# Mutations in a minibinder against an immunoglobulin V-set domain

The target is an immunoglobulin V-set domain-containing protein from Percomorphaceae.

Target sequence: MKTPGVFFSCAILRLFYLAGSLQLTCDKAGITAHIGGEFVLACNYDTNRFRFSKKYWCRGDSSRTCEILADSERIHKTGRSIIVDAGRRGLYVKVTNLQFDDTGAYWVGIDKVYADIMTSVSVVITEGKTTFFLMISLERVHQLVCYHIIPNIYVLH

Starting minibinder sequence: MDRKAVRYLRRALRFVLETGEEVDDRSILYGAELAIHAGLSEEEVRRILREEYREFVRESGDREARRRYKKFLRRLLRAYREVKRRQ

The predicted pose of the binder on its target:
Amino acid sequence: MKTPGVFFSCAILRLFYLAGSLQLTCDKAGITAHIGGEFVLACNYDTNRFRFSKKYWCRGDSSRTCEILADSERIHKTGRSIIVDAGRRGLYVKVTNLQFDDTGAYWVGIDKVYADIMTSVSVVITEGKTTFFLMISLERVHQLVCYHIIPNIYVLH
Amino acid sequence: MDRKAVRYLRRALRFVLETGEEVDDRSILYGAELAIHAGLSEEEVRRILREEYREFVRESGDREARRRYKKFLRRLLRAYREVKRRQ
């Protein structure tokens, strides 16, 4: 009997990476986050080849026409997104002050001759906190305790 | 495109100059492959790297970086010639 299935997810993710390892993989293919919040996406890539290639975060249904929101070679932020290339320590995308219209299809990409290396990320922004105000009954107060007061400090609110 | 190859080479050299660490042999080989794919001659590769080195020295004043620059250039040009020979 496997005692901690959920708590072994880090080990399972490492096995997944080894078994399906490709040139670029990220810890999530889908992100759900709250309006006004933020998220961090952690990725790994073949640092032996692409250490010095440009990395980018872009938005659009098609990888060929997506709009670049951040890239690893620009020093300053031009919006609410940043991508940081830490080499062997990982490739990180952070998006802050999330808004409902941030819902959509996104890509993490690495410059490469002929075809870039890209992986898709689906982002959904929810009204988690707004649901908070729609309920006036005592039972809904108990559900708010479950959603909000059991604070997951990893989420950063 | 030539910009992707030039950018890769400049960034790889800048890493060596700034950190003093060596680039992995596979990254050197990839840089050489990019240069050849971009149609850069050996002379053009030397010029690109010399320009990056001179810019680094101007910014930092670190003339001891010359040894790291020459080692990087030697490693890269060796890989460049090996890739060309295989074609």

All structures and binding outcomes here are computational predictions, and none has been measured.

## Tyr8Phe and Tyr30Gly

Do Tyr8Phe and Tyr30Gly together compromise recognition of the target?

Result: Yes, predicted recognition is severely compromised. In the starting design, Tyr8 on the binder's first helix hydrogen-bonds to the backbone of target Arg49, while Tyr30 on its second helix rests against target Arg49 and Phe50. The mutations remove one tyrosine's hydroxyl and the other's entire side chain. No reliable complex emerges, and either loss could be responsible.

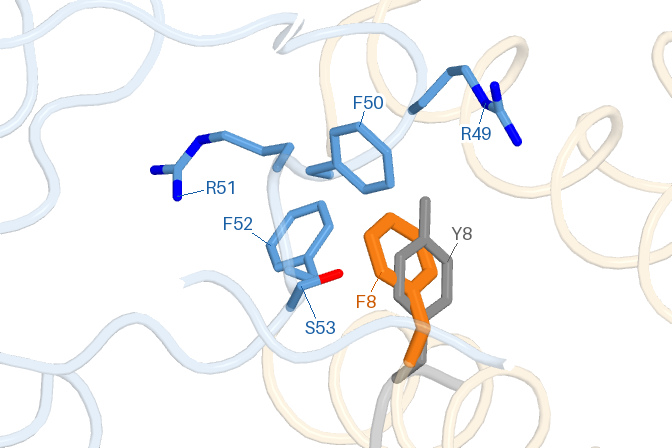
Tyr8Phe near target Arg49, Phe52 and Ser53, with the old side chain gray, the new one orange and target residues blue. These views use one predicted model apiece and draw its polar contacts as dashes; the text follows the consensus of the predictions, so the two can differ.

## Arg11Lys

What does Arg11Lys do to the interaction with the target?

Result: It is predicted to tighten the interaction. On the first helix, lysine keeps arginine's salt bridge to target Glu73 and its contact with target Phe52, and adds a hydrogen bond to that phenylalanine's backbone. The smaller charged tip may fit this spot more easily. This mutant becomes the running best.

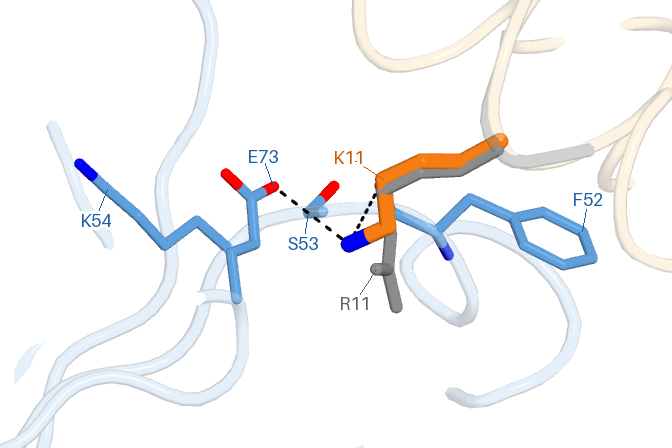
Arg11Lys beside target Phe52 and Glu73.

## Lys4Phe and Lys11Arg

Would the Lys4Phe, Lys11Arg mutant bind less well than the running best?

Result: Yes, it is expected to bind far less well. Binder Phe4 lies against target Asp111, Lys112 and Val113 but cannot make lysine's salt bridge to target Asp116. Binder Arg11 still pairs with target Glu73 but loses touch with target Phe52. The reversal probably contributes, given the previous mutant, so the cost of Phe4 alone is unclear.

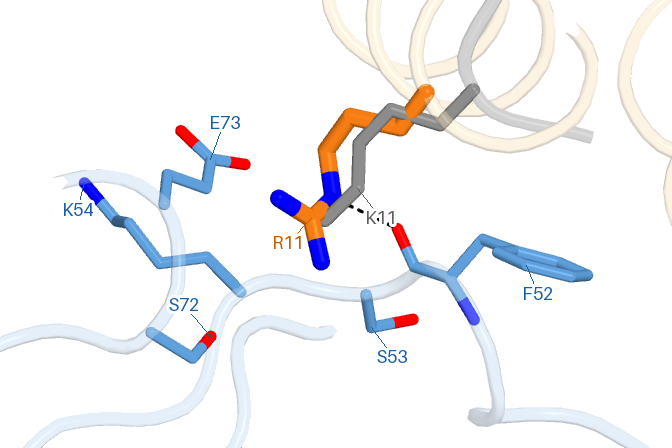
Lys11Arg with target Phe52, Lys54 and Glu73.

## Lys11Phe

How does the Lys11Phe mutant fare compared with the running best?

Result: It fares far worse in the prediction, with no dependable binding arrangement. A phenyl ring can supply neither the salt bridge to target Glu73 nor the hydrogen bond to target Phe52, suggesting that this position needs its positive charge.

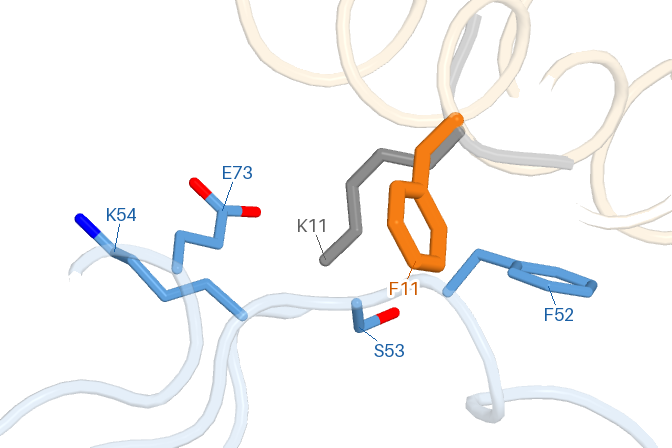
Lys11Phe laid onto the earlier design's pose, near target Phe52 and Glu73.

## Arg26Gly and Tyr30Glu

Is recognition of the target compromised by Arg26Gly with Tyr30Glu?

Result: No, predicted recognition improves. Binder Glu30 keeps tyrosine's contact with target Phe50 while adding a salt bridge to target Arg49 and a hydrogen bond to the backbone of target Val113. Binder Gly26 only grazes target Asn48, which arginine leaned on. Elsewhere, binder Ser27 gains a hydrogen bond to the backbone of target Arg49, and binder Glu33 reaches target Val113.

Adding an acid and removing a positive charge could both suit the target's arginine, so neither gets sole credit. Both carry forward in the new running best.

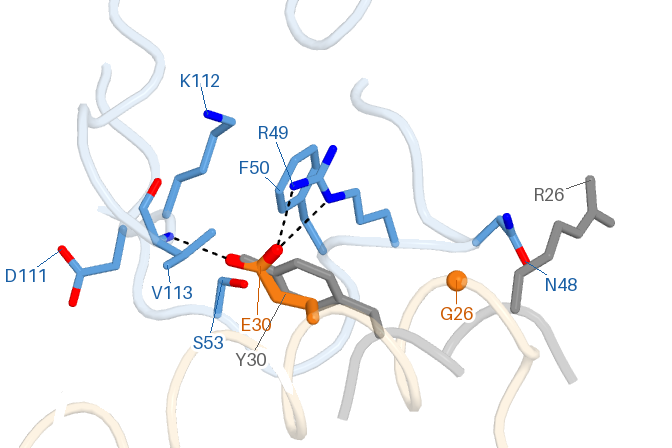
Tyr30Glu and Arg26Gly near target Asn48, Arg49, Phe50 and Val113.

## Glu30Ala and Glu33Ala

Say what Glu30Ala and Glu33Ala do to the interaction.

Result: They greatly loosen the modelled interaction, leaving the binder's placement uncertain. Alanine cannot reproduce binder Glu30's salt bridge or hydrogen bond, and offers less surface than binder Glu33 to target Val113. The two effects cannot be separated here.

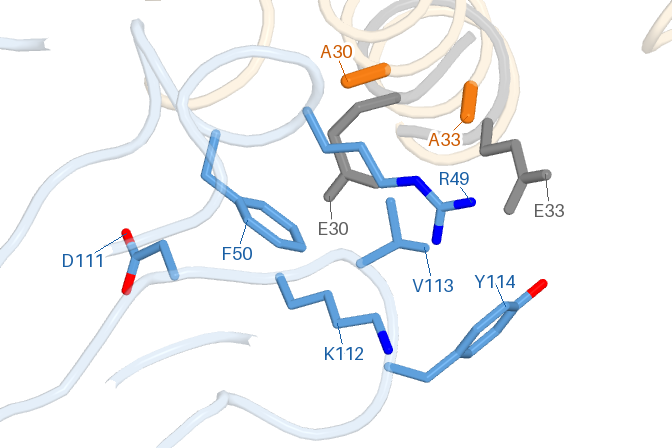
Glu30Ala and Glu33Ala near target Arg49, Phe50 and Val113.

## Ser27Phe

Would the Ser27Phe mutant bind less well than the running best?

Result: Yes, predicted binding is much weaker, and no convincing complex forms. Ser27, on the second helix, nestles against target Phe52 and hydrogen-bonds to the backbone of target Asn48 and Arg49. Phenylalanine lacks the hydroxyl and is probably too bulky for so close an approach.

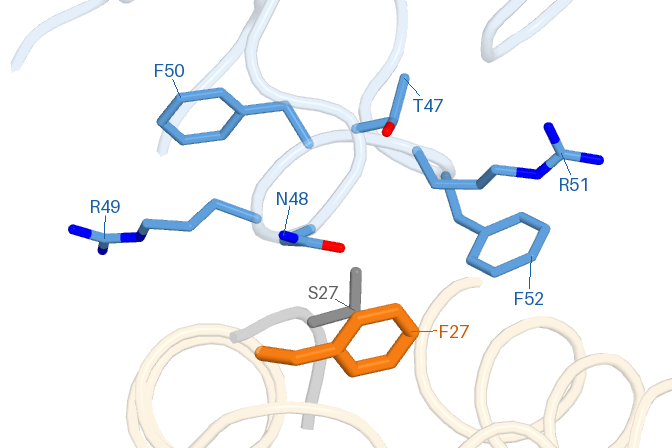
Ser27Phe beside target Asn48, Arg49 and Phe52.

## Ala12Ser and His37Met

How does the Ala12Ser, His37Met mutant compare with the running best?

Result: It is predicted to fare far worse. Binder Ser12 still meets target Phe52, and binder Met37 still meets target Val113 and Tyr114. However, binder Glu30 and Glu33 lose their links to target Val113, though Glu33 gains a salt bridge to target Arg49. These shifts do not clearly explain so large a drop.

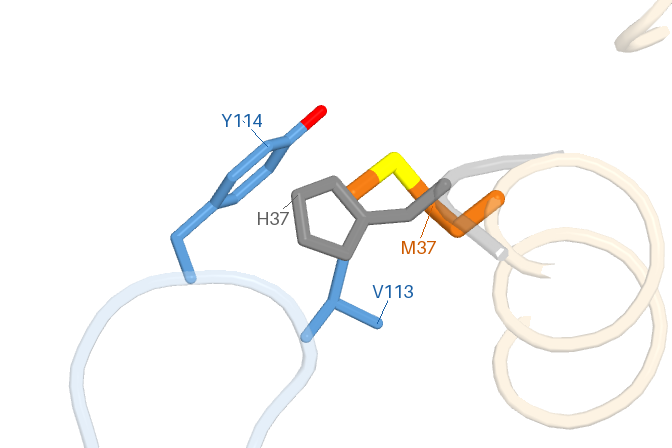
His37Met beside target Val113 and Tyr114.

## Ala12Leu and Asp24Gly

Do Ala12Leu and Asp24Gly compromise recognition?

Result: Yes, computed recognition declines. Leu12 keeps the first helix in contact with target Phe52, but Gly24, in the binder's loop, gives up most of aspartate's contact with target Asn48. Binder Lys4, Tyr8 and Glu30 also lose contacts. Crowding by leucine or a floppier loop could be the cause.

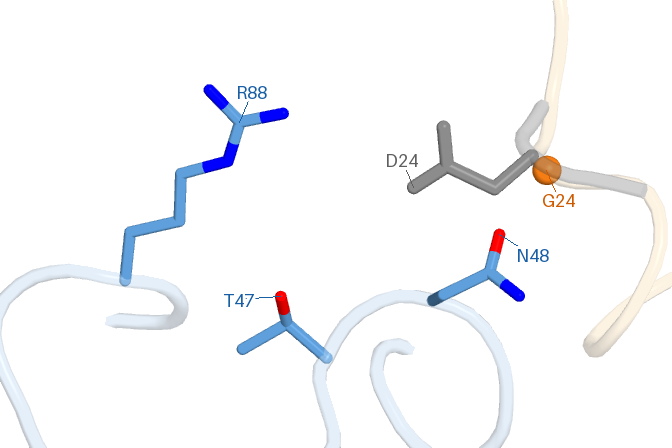
Asp24Gly near target Thr47 and Asn48.

## Asp24Pro and Gly26Ala

What do Asp24Pro and Gly26Ala do to the interaction?

Result: Nothing notable; the predicted interaction holds. Binder Pro24 maintains contact with target Asn48, and binder Ala26 meets target Asn48 and Arg49 more fully than glycine, while binder Glu30 slips off target Phe50. The charge at position 24 appears dispensable in this pairing. The running best stays unchanged.

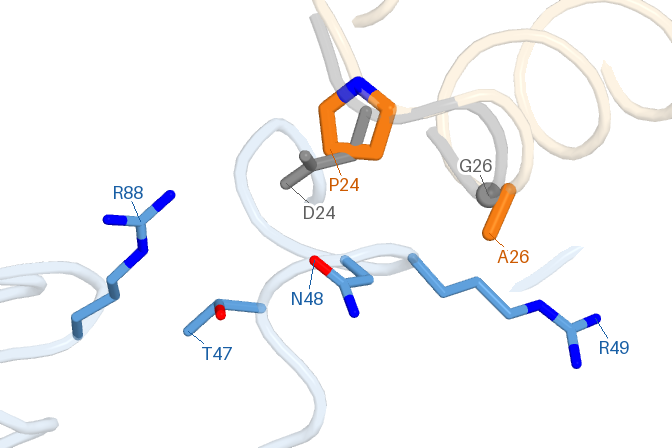
Gly26Ala and Asp24Pro near target Asn48 and Arg49.

## Lys11Glu and Glu30Leu

Would the Lys11Glu, Glu30Leu mutant bind less well than the running best?

Result: Yes, modelled binding is far poorer, with no trustworthy placement. Binder Glu11 would face the like charge of target Glu73, and binder Leu30 cannot pair with target Arg49. Either broken salt bridge might account for the decline.

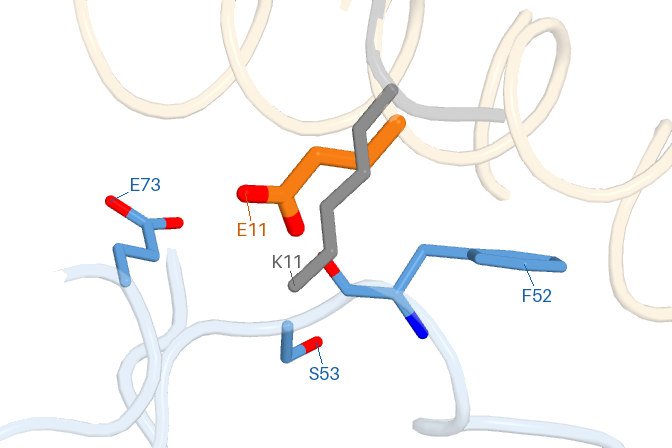
Lys11Glu near target Phe52 and Glu73.

## Ala12Val

How does the Ala12Val mutant fare against the target?

Result: It is expected to fare worse than the running best. Valine touches target Phe52 as alanine does, but binder Lys4 leaves target Asp111, and binder Tyr8 and Ser27 lose their hydrogen bonds to target Arg49. The extra bulk may nudge the helices out of position, which would also fit the leucine mutant.

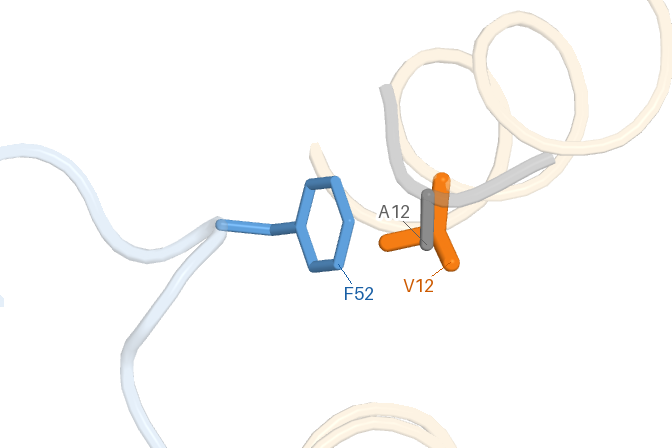
Ala12Val beside target Phe52.

## Phe15Trp

Does Phe15Trp compromise recognition?

Result: No, predicted recognition is essentially unaffected. Either ring rests against target Phe52 from the first helix, so there seems to be room for a larger aromatic. Binder Tyr8 loses its hydrogen bond to target Arg49 without evident net cost. The running best keeps Phe15.

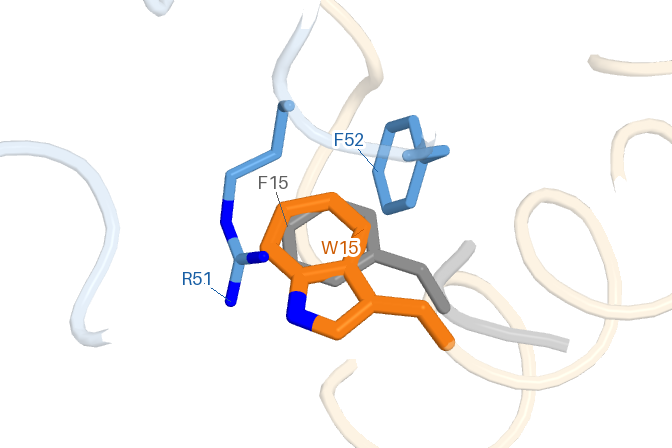
Phe15Trp beside target Arg51 and Phe52.

## Val23Thr and Glu30Ala

Say what Val23Thr and Glu30Ala do to the interaction.

Result: They sharply loosen the computed interaction. Thr23, in the binder's loop, retains valine's contact with target Phe52. Binder Ala30, however, only brushes target Arg49, losing the salt bridge and the links to target Phe50 and Val113. A new salt bridge from binder Lys4 to target Asp111 does not compensate. Losing Glu30 is the likelier cause, though untested alone.

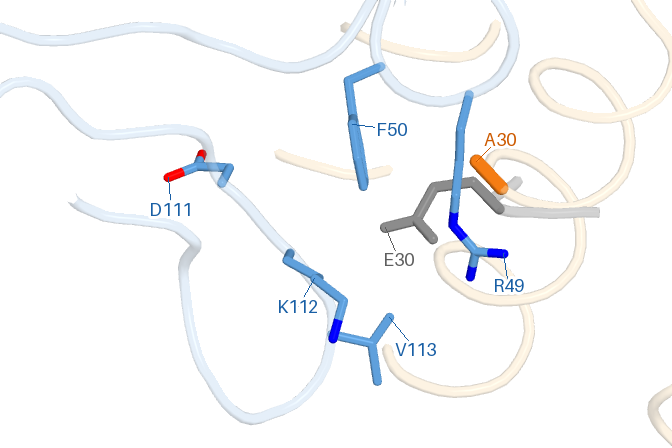
Glu30Ala near target Arg49, Phe50 and Val113.

## Phe15Leu and Asp24Ser

Would the Phe15Leu, Asp24Ser mutant bind less well than the running best?

Result: Yes, it is predicted to bind less well. Binder Leu15 still touches target Phe52, and binder Ser24 keeps contact with target Asn48 while adding a hydrogen bond to its backbone. The contacts leave the decline unexplained, though leucine may cover the target's ring less well than an aromatic.

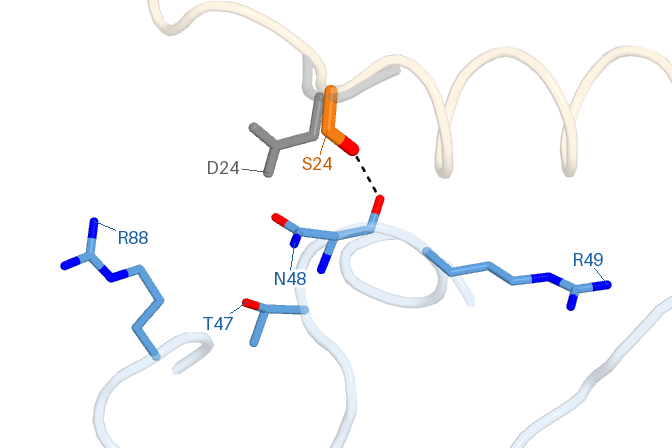
Asp24Ser near target Asn48 and Arg49.

## The best design

The best design carries Arg11Lys, Arg26Gly and Tyr30Glu. It has a confidently modelled interface and is predicted to bind far better than the starting design.

Final sequence: MDRKAVRYLRKALRFVLETGEEVDDGSILEGAELAIHAGLSEEEVRRILREEYREFVRESGDREARRRYKKFLRRLLRAYREVKRRQ

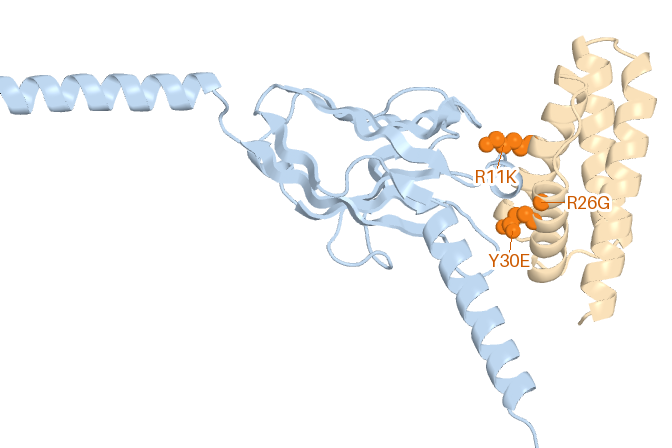
The final complex, with the target pale blue, the binder pale orange and side chains that differ from the start as orange spheres.

## What this target wants from a binder

The predictions favor complementary charges: lysine at binder position 11 for target Glu73, and glutamate at position 30 for target Arg49, alongside a small residue at 26. Every mutant that removes either charge is predicted to bind far worse, though most carry another mutation too.

Around target Phe52, they favor a compact alanine at binder position 12, an aromatic at 15, and a small serine at 27 that can hydrogen-bond to the target's backbone. Binder Tyr8 and Val23 complete this patch, while binder Glu33, Leu34 and His37 cover target Val113, but their individual contributions remain untested.

The predictions argue against extra bulk at binder positions 12 and 27, and against neutralizing or reversing the charges at 11 and 30.